Interviewer: A tyrosine sits on a strand of our target, a DUF4258 domain-containing protein from Cyanophyceae, beside a helix bearing a phenylalanine. The binder is a nanobody, numbered sequentially along its chain.

The target is: MAWKAEQEKREWHPATHSNRCFDIEKRLRDEGLDVKLVEYARTTDSILKVACIFEGPDADPHAERWKSYQETD

The starting nanobody is: QVQLVESGGGVVQPGRSLRLSCAASGSDFSVDIMGWYRQAPGKQRELVASIGDDGSYINYADSVKGRFTISRDNSKNTMYLQMNSLKPEDTAVYYCYAFIELLIGGEPGRFTIYWGQGTQVTVSS

Predicted structure:
């Protein structure tokens, strides 16, 4: 079954490519959050092609995602 | 089932070189991003290097740039880390990781992280 945002219960952020998930991880860690990139999934979006999925003590499923959109290439 | 197996660690003097290998083995899987983390005693795990599936999107930690080179051979699902000019500060357990899609028993388009068990690198005189 394909990944769906409305069913995802972990913290996630969209990205243009899976390598950008590491940039998001670094940003979150630089903000002092204890999170780890654990998965990414293909989306149906033509530009934000992956969802980067995070776990950890500070992971927040309701995290604000507007900063993640700014990390497109 | 997929397993990541590291090799190539050891004890060397400063200034010497080591080459680490990480092979993904199993059946019915696809390997995307691979890379290396390291963890020294009493320190947090640190990203060392990563490499995309086509050999693009190579990243290095600032502390290893110019000394370490990551590469991969997709025909063998194997990644390498050439570590030159080793310093005592490079002493750590090195873990390979890979984001892997299971083609059977998995969910299409979902890549989850897999870890090796680690290989010790010790740089001391």
């Amino acid at each position: 079954m394909a990944w769906k945002a409305e069913q995802e219960k972990r913290e996630w952020h969209p990205a243009t490519h899976s390598n950008r998930c590491f940039d998001i991880e670094k940003r979150l860690r630089d903000e002092g959050l204890d999170v780890k990139l654990v998965e990414y999934a293909r989306t149906t979006d033509s530009i934000l092609k992956v969802a980067c999925i995070f776990e950890g003590p500070d992971a927040d499923p309701h995290a604000e995602r507007w900063k993640s959109y700014q990390e497109t290439d | 089932q997929v397993q990541l197996v590291e090799s190539g660690g050891g004890v060397v003097q400063p200034g010497r070189s080591l080459r680490l290998s990480c092979a993904a083995s199993g059946s019915d899987f696809s390997v995307d991003i691979m890379g290396w983390y390291r963890q020294a005693p009493g320190k947090q795990r640190e990203l060392v290097a990563s490499i995309g599936d086509d050999g693009s999107y190579i990243n290095y930690a600032d502390s290893v740039k110019g000394r370490f080179t990551i590469s991969r051979d997709n025909s063998k699902n194997t990644m390498y880390l050439q570590m030159n000019s080793l310093k005592p500060e490079d002493t750590a357990v090195y873990y390979c990781y890979a984001f892997i899609e299971l083609l059977i028993g998995g969910e299409p388009g979902r890549f989850t992280i897999y870890w090796g068990q680690g290989t010790q690198v010790t740089v001391s005189s």

How do they meet?

Designer: The nanobody's CDR3 pairs backbone to backbone with the target strand at Val38, Tyr40 and Arg42, while CDR1 touches that Tyr40 and the helix around Phe22. Every structure and binding effect here, however believable, is computed and not measured.

Interviewer: What does F99Y + F111W do in CDR3?

Designer: Predicted affinity falls. Trp111 keeps the old contacts with target Tyr40 and Arg42. Tyr99 hydrogen-bonds to the backbone of target Leu37 but leaves Phe22, Val38 and Glu39. The hydroxyl may disrupt nonpolar packing, though either substitution could be responsible.

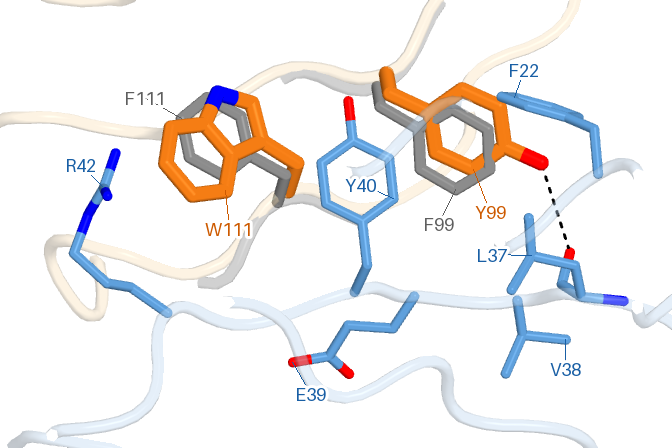
F99Y + F111W is shown near target Phe22, Leu37, Tyr40 and Arg42, with old side chains gray, new ones orange and target residues blue. In every panel, a dashed line is a polar contact in that particular model; a bond that most other predictions lack is treated as absent in the text.

Interviewer: And I33L + G109D?

Designer: That is expected to help. In CDR1, Leu33 lets go of target Ser18 but gains a backbone hydrogen bond to Tyr40. In CDR3, Asp109 keeps glycine's backbone bond to target Arg42 and adds packing and a salt bridge. Pairing opposite charges plausibly contributes, but the credit cannot be divided. This becomes the baseline.

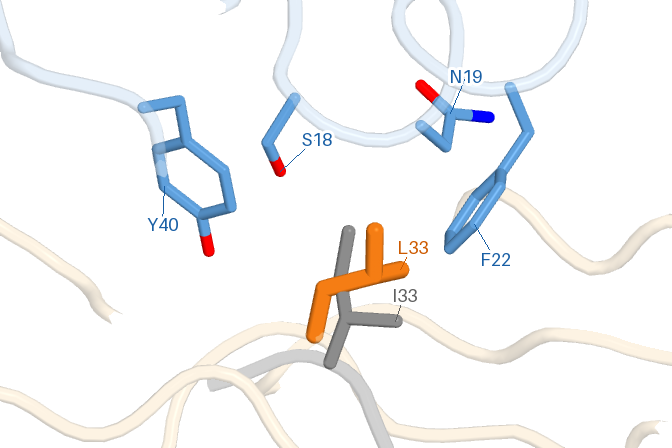
I33L is shown with target Ser18, Asn19, Phe22 and Tyr40.

Interviewer: What about E107H?

Designer: It is predicted to be neutral. Glu107 in CDR3 only grazes target Met1, and histidine finds no lasting partner, so there seems little to gain or lose. The baseline stays.

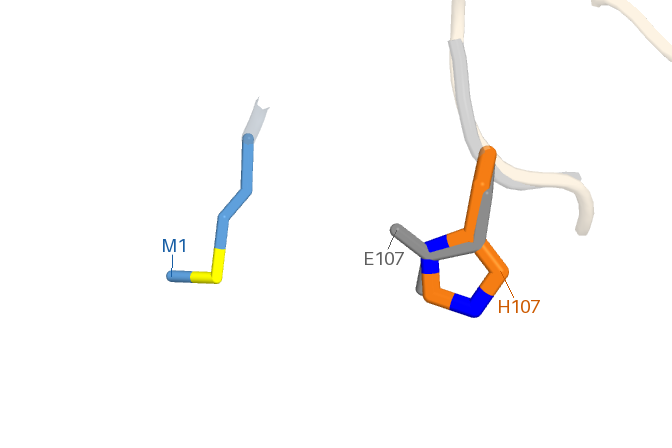
E107H is shown with target Met1.

Interviewer: How does E107G + F111E fare?

Designer: This candidate is predicted to bind far worse, and it cannot be placed reliably on the target. I suspect Glu111, which puts a charge where a ring lay against target Tyr40 and Arg42, although glycine could also loosen the loop.

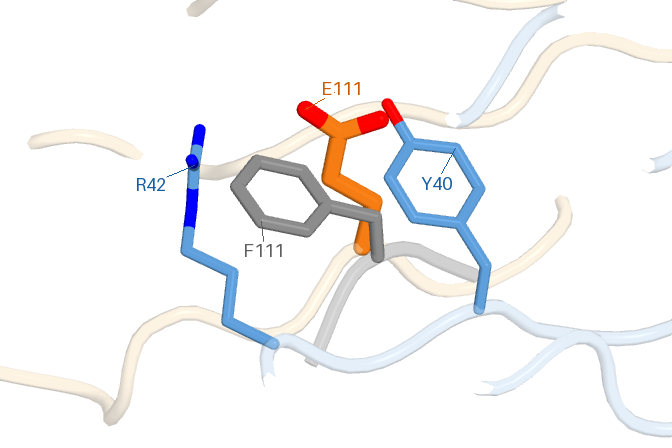
F111E is shown with target Tyr40 and Arg42.

Interviewer: And D109E + F111G?

Designer: Predicted affinity falls sharply. Both positions keep their backbone bonds, but the longer Glu109 misses the salt bridge to target Arg42, and Gly111 has no side chain to cover Tyr40 and Arg42. Binder Glu101 picks up both partners, apparently without compensating. Strand pairing alone seems insufficient.

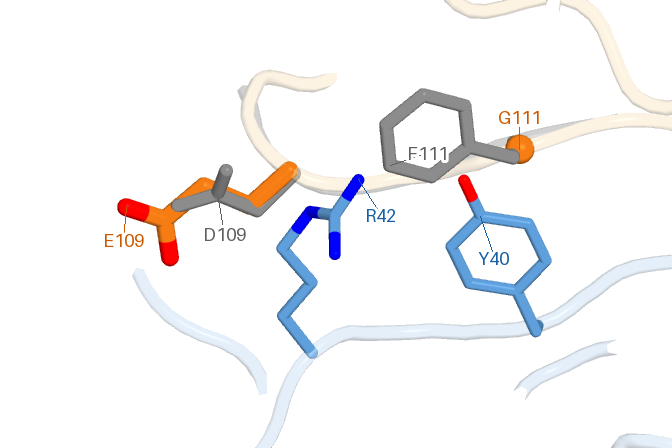
D109E + F111G is shown with target Tyr40 and Arg42.

Interviewer: What happens with L33P + I51R?

Designer: The pair is predicted to be beneficial, and it becomes the baseline. The contacts do not explain why. Pro33 only brushes the target and loses leucine's backbone bond to Tyr40, while binder Asp32 now bonds to Tyr40 through its backbone instead of its side chain. Position 51, in CDR2, has no stable contact before or after. Proline might stiffen CDR1 usefully, but that is a guess.

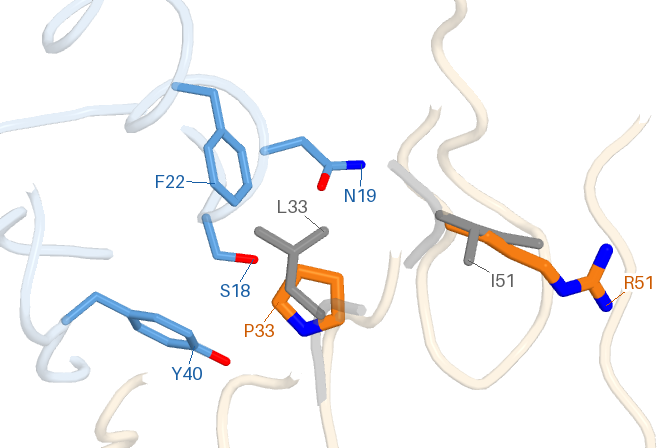
L33P + I51R is shown with target Ser18, Asn19, Phe22 and Tyr40.

Interviewer: What of D32E + D109Q?

Designer: It is expected to hurt badly. Glu32 in CDR1 loses the backbone bond to target Tyr40. Neutral Gln109 keeps its backbone bond to target Arg42 but gives up the packing and salt bridge. Either loss could matter.

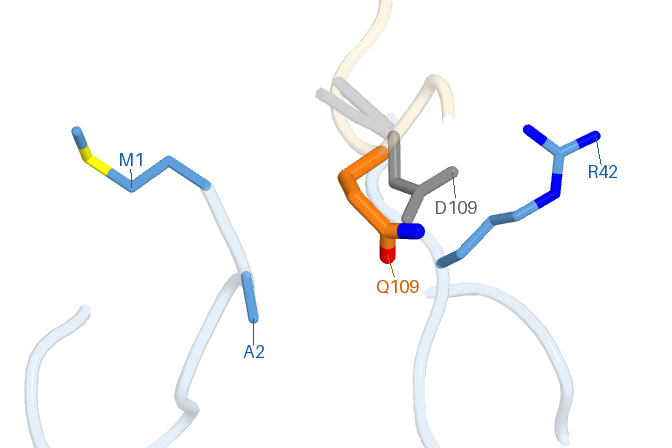
D109Q is shown with target Met1, Ala2 and Arg42.

Interviewer: And Y57T + F111H?

Designer: That candidate is predicted to bind worse. In CDR2, Thr57 still contacts target Asn19 but no longer reaches His17. His111 adds a hydrogen bond to target Tyr40 yet leaves Arg42. Both side chains shrink, and the lost coverage probably outweighs the polar gain.

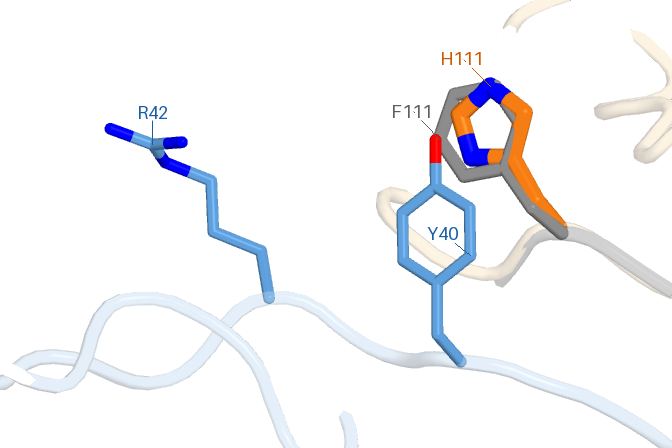
F111H is shown with target Tyr40 and Arg42.

Interviewer: How about I58V + F111S?

Designer: The pair is predicted to be strongly deleterious, with no trustworthy bound arrangement. Ile58 in CDR2 hardly meets target Asn19, so the likelier cause is trading the ring at binder position 111 for a small polar group.

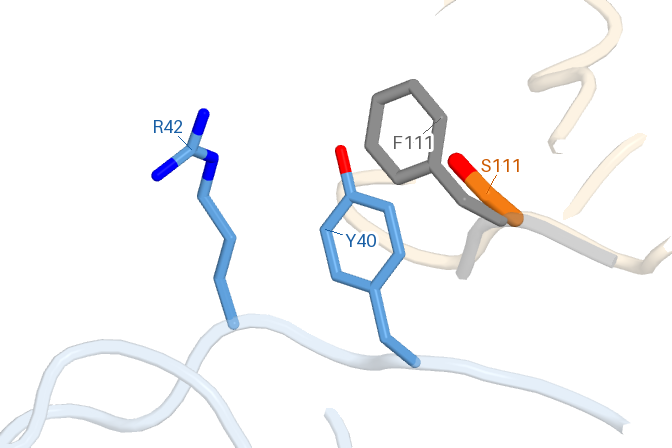
F111S is shown with target Tyr40 and Arg42.

Interviewer: What does Y97V do?

Designer: Predicted affinity rises, and this substitution alone earns the credit. At the base of CDR3, valine still rests against target Phe22. Binder Pro33 now packs against target Ser18 and Tyr40, and binder Asn59 hydrogen-bonds to target Asp23. The smaller side chain may let the helix settle closer. This is the new baseline.

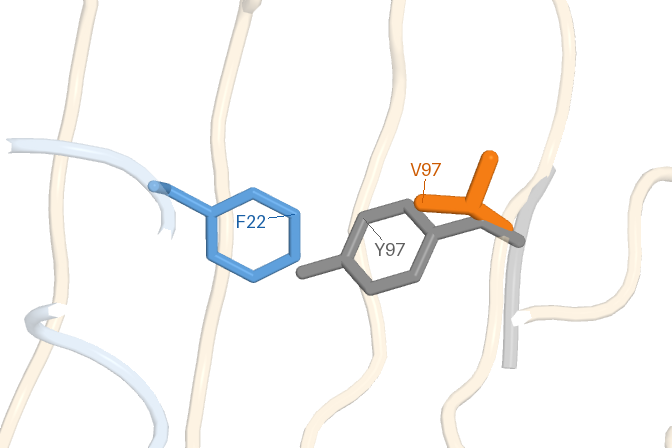
Y97V is shown with target Phe22.

Interviewer: And D109G + I113K?

Designer: Together they are expected to hurt. Gly109 retains only the backbone bond to target Arg42. Lys113 in CDR3 stops packing against target Val38, bonds to the Leu37 backbone and forms a salt bridge with Glu25. But the binder's framework Arg45 loses its own bridge to Glu25, so that looks more like an exchange than a gain.

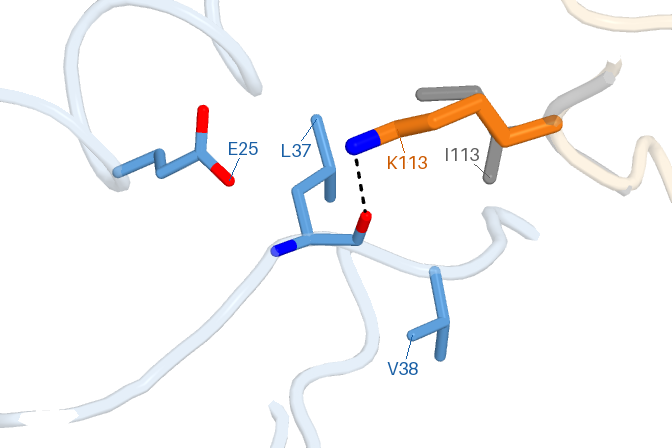
I113K is shown with target Glu25, Leu37 and Val38.

Interviewer: What about D109E + F111I?

Designer: Predicted affinity falls. Glu109 touches target Ala2 and again misses the salt bridge to Arg42. Ile111 packs against target Tyr40 but not Arg42. Since this candidate suffers less than D109E + F111G, hydrophobic bulk may partly replace the ring, though their baselines differ.

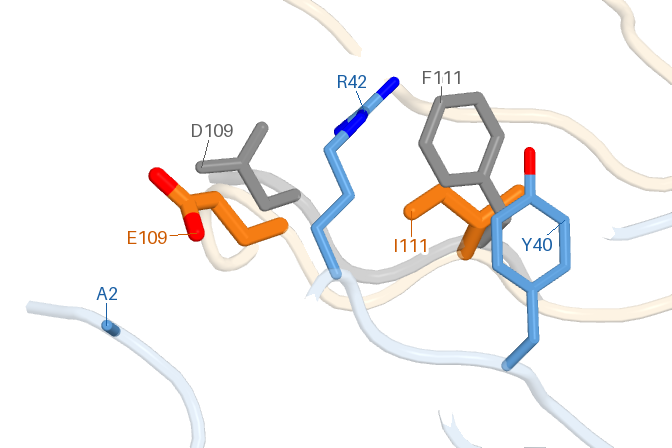
D109E + F111I is shown with target Ala2, Tyr40 and Arg42.

Interviewer: How does I58N + F99V come out?

Designer: It is predicted to bind much worse, and its placement is uncertain. Binder Phe99 spans target Phe22 on the helix and Leu37, Glu39 and Tyr40 on the strand. Valine is probably too short for that, though a polar residue at 58 could also unsettle CDR2.

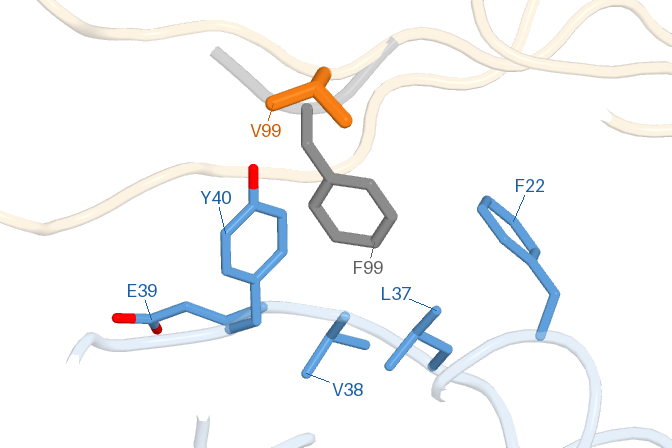
F99V is shown with target Phe22, Leu37, Val38, Glu39 and Tyr40.

Interviewer: And V31I + I113K?

Designer: This is predicted to be deleterious. Position 31, in CDR1, stays out of steady contact. Lys113 packs against target Leu37 and Val38 this time, yet again takes Glu25 while binder Arg45 loses it. The repetition suggests the two positive side chains compete for that acid.

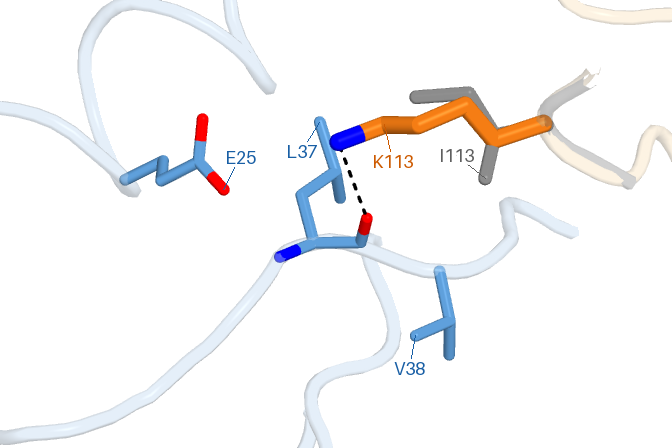
I113K is shown with target Glu25, Leu37 and Val38.

Interviewer: What happens with P33F + I113Y?

Designer: Predicted affinity falls steeply, leaving no dependable model of the complex. Binder Pro33 fits among target Ser18, Phe22 and Tyr40, and binder Ile113 lies against Val38. Large rings could crowd either spot.

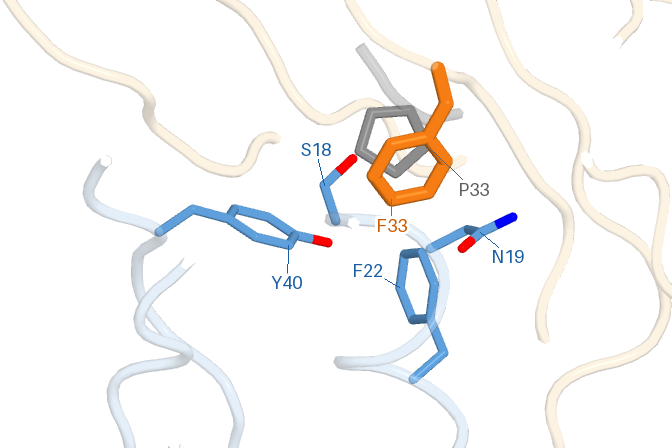
P33F is shown with target Ser18, Asn19, Phe22 and Tyr40.

Interviewer: And T112L?

Designer: It is expected neither to help nor to hurt. Thr112 in CDR3 skims target Val38 and Glu39, whereas leucine packs against Glu39. A nonpolar group probably gains little beside an acid. The baseline keeps threonine.

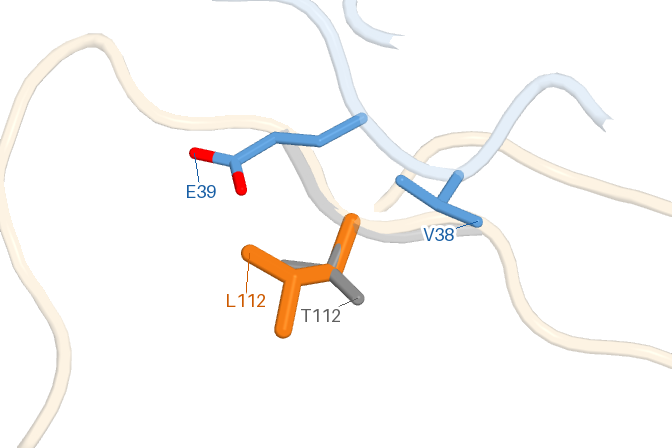
T112L is shown with target Val38 and Glu39.

Interviewer: What does I113Y do by itself?

Designer: It is predicted to bind worse. Tyrosine keeps the backbone bond and packing at target Val38 and even reaches Phe22 and Leu37, so the contacts do not explain the loss. Isoleucine's branched shape may suit the strand better. The drop is milder than with P33F + I113Y, suggesting Phe33 adds its own penalty.

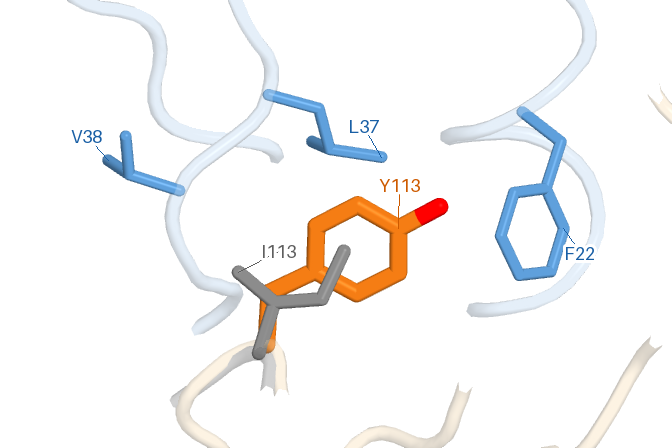
I113Y is shown with target Phe22, Leu37 and Val38.

Interviewer: And F99S + I113G?

Designer: That is expected to hurt severely, and no convincing bound position emerges. It removes both the ring spanning the target's helix and strand and the side chain against Val38, presumably stripping much of the nonpolar interface.

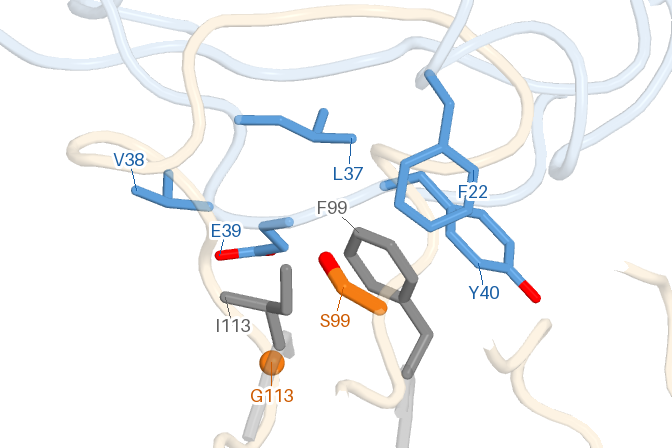
F99S + I113G is laid onto the baseline's pose, with target Phe22, Leu37, Val38, Glu39 and Tyr40.

Interviewer: Which candidate comes out best overall?

Designer: The baseline reached with Y97V, which differs from the start by I33P + I51R + Y97V + G109D. It is predicted to bind far better than the starting nanobody, and its interface is modelled with confidence.

Its sequence is: QVQLVESGGGVVQPGRSLRLSCAASGSDFSVDPMGWYRQAPGKQRELVASRGDDGSYINYADSVKGRFTISRDNSKNTMYLQMNSLKPEDTAVYYCVAFIELLIGGEPDRFTIYWGQGTQVTVSS

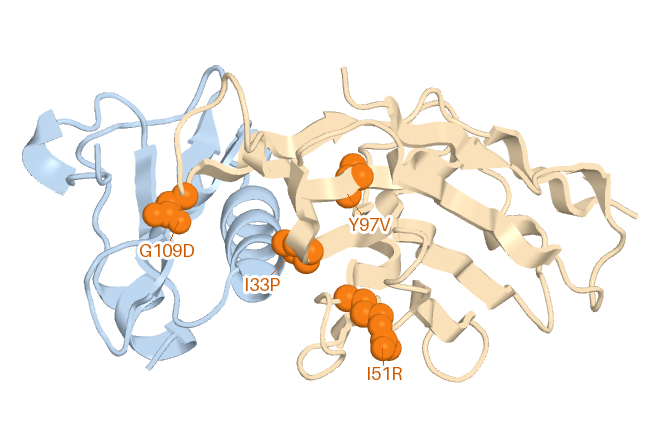
The whole final complex is shown with the target pale blue, the binder pale orange and side chains that differ from the start as orange spheres.

Interviewer: So what does this target want from a binder?

Designer: The predictions favor a CDR3 that pairs with the target strand and covers it with well-fitted side chains. That means a short acid at 109 for target Arg42, phenylalanine at 111 across Tyr40 and Arg42, and isoleucine at 113 against Val38, with phenylalanine at 99 linking strand and helix. Near target Phe22 they favor compact residues, valine at 97 and proline at 33. The best design also keeps Asp32 by target Tyr40, Tyr57 against His17 and Asn19, and Arg45 paired with Glu25. Binder positions 107 and 112 tolerate the single substitutions tried.

They argue against small or polar replacements at 99 and 111, bulky rings at 33 and 113, a lysine competing for target Glu25, and lengthening or neutralizing Asp109. Much of that rests on paired substitutions, so individual blame remains an inference.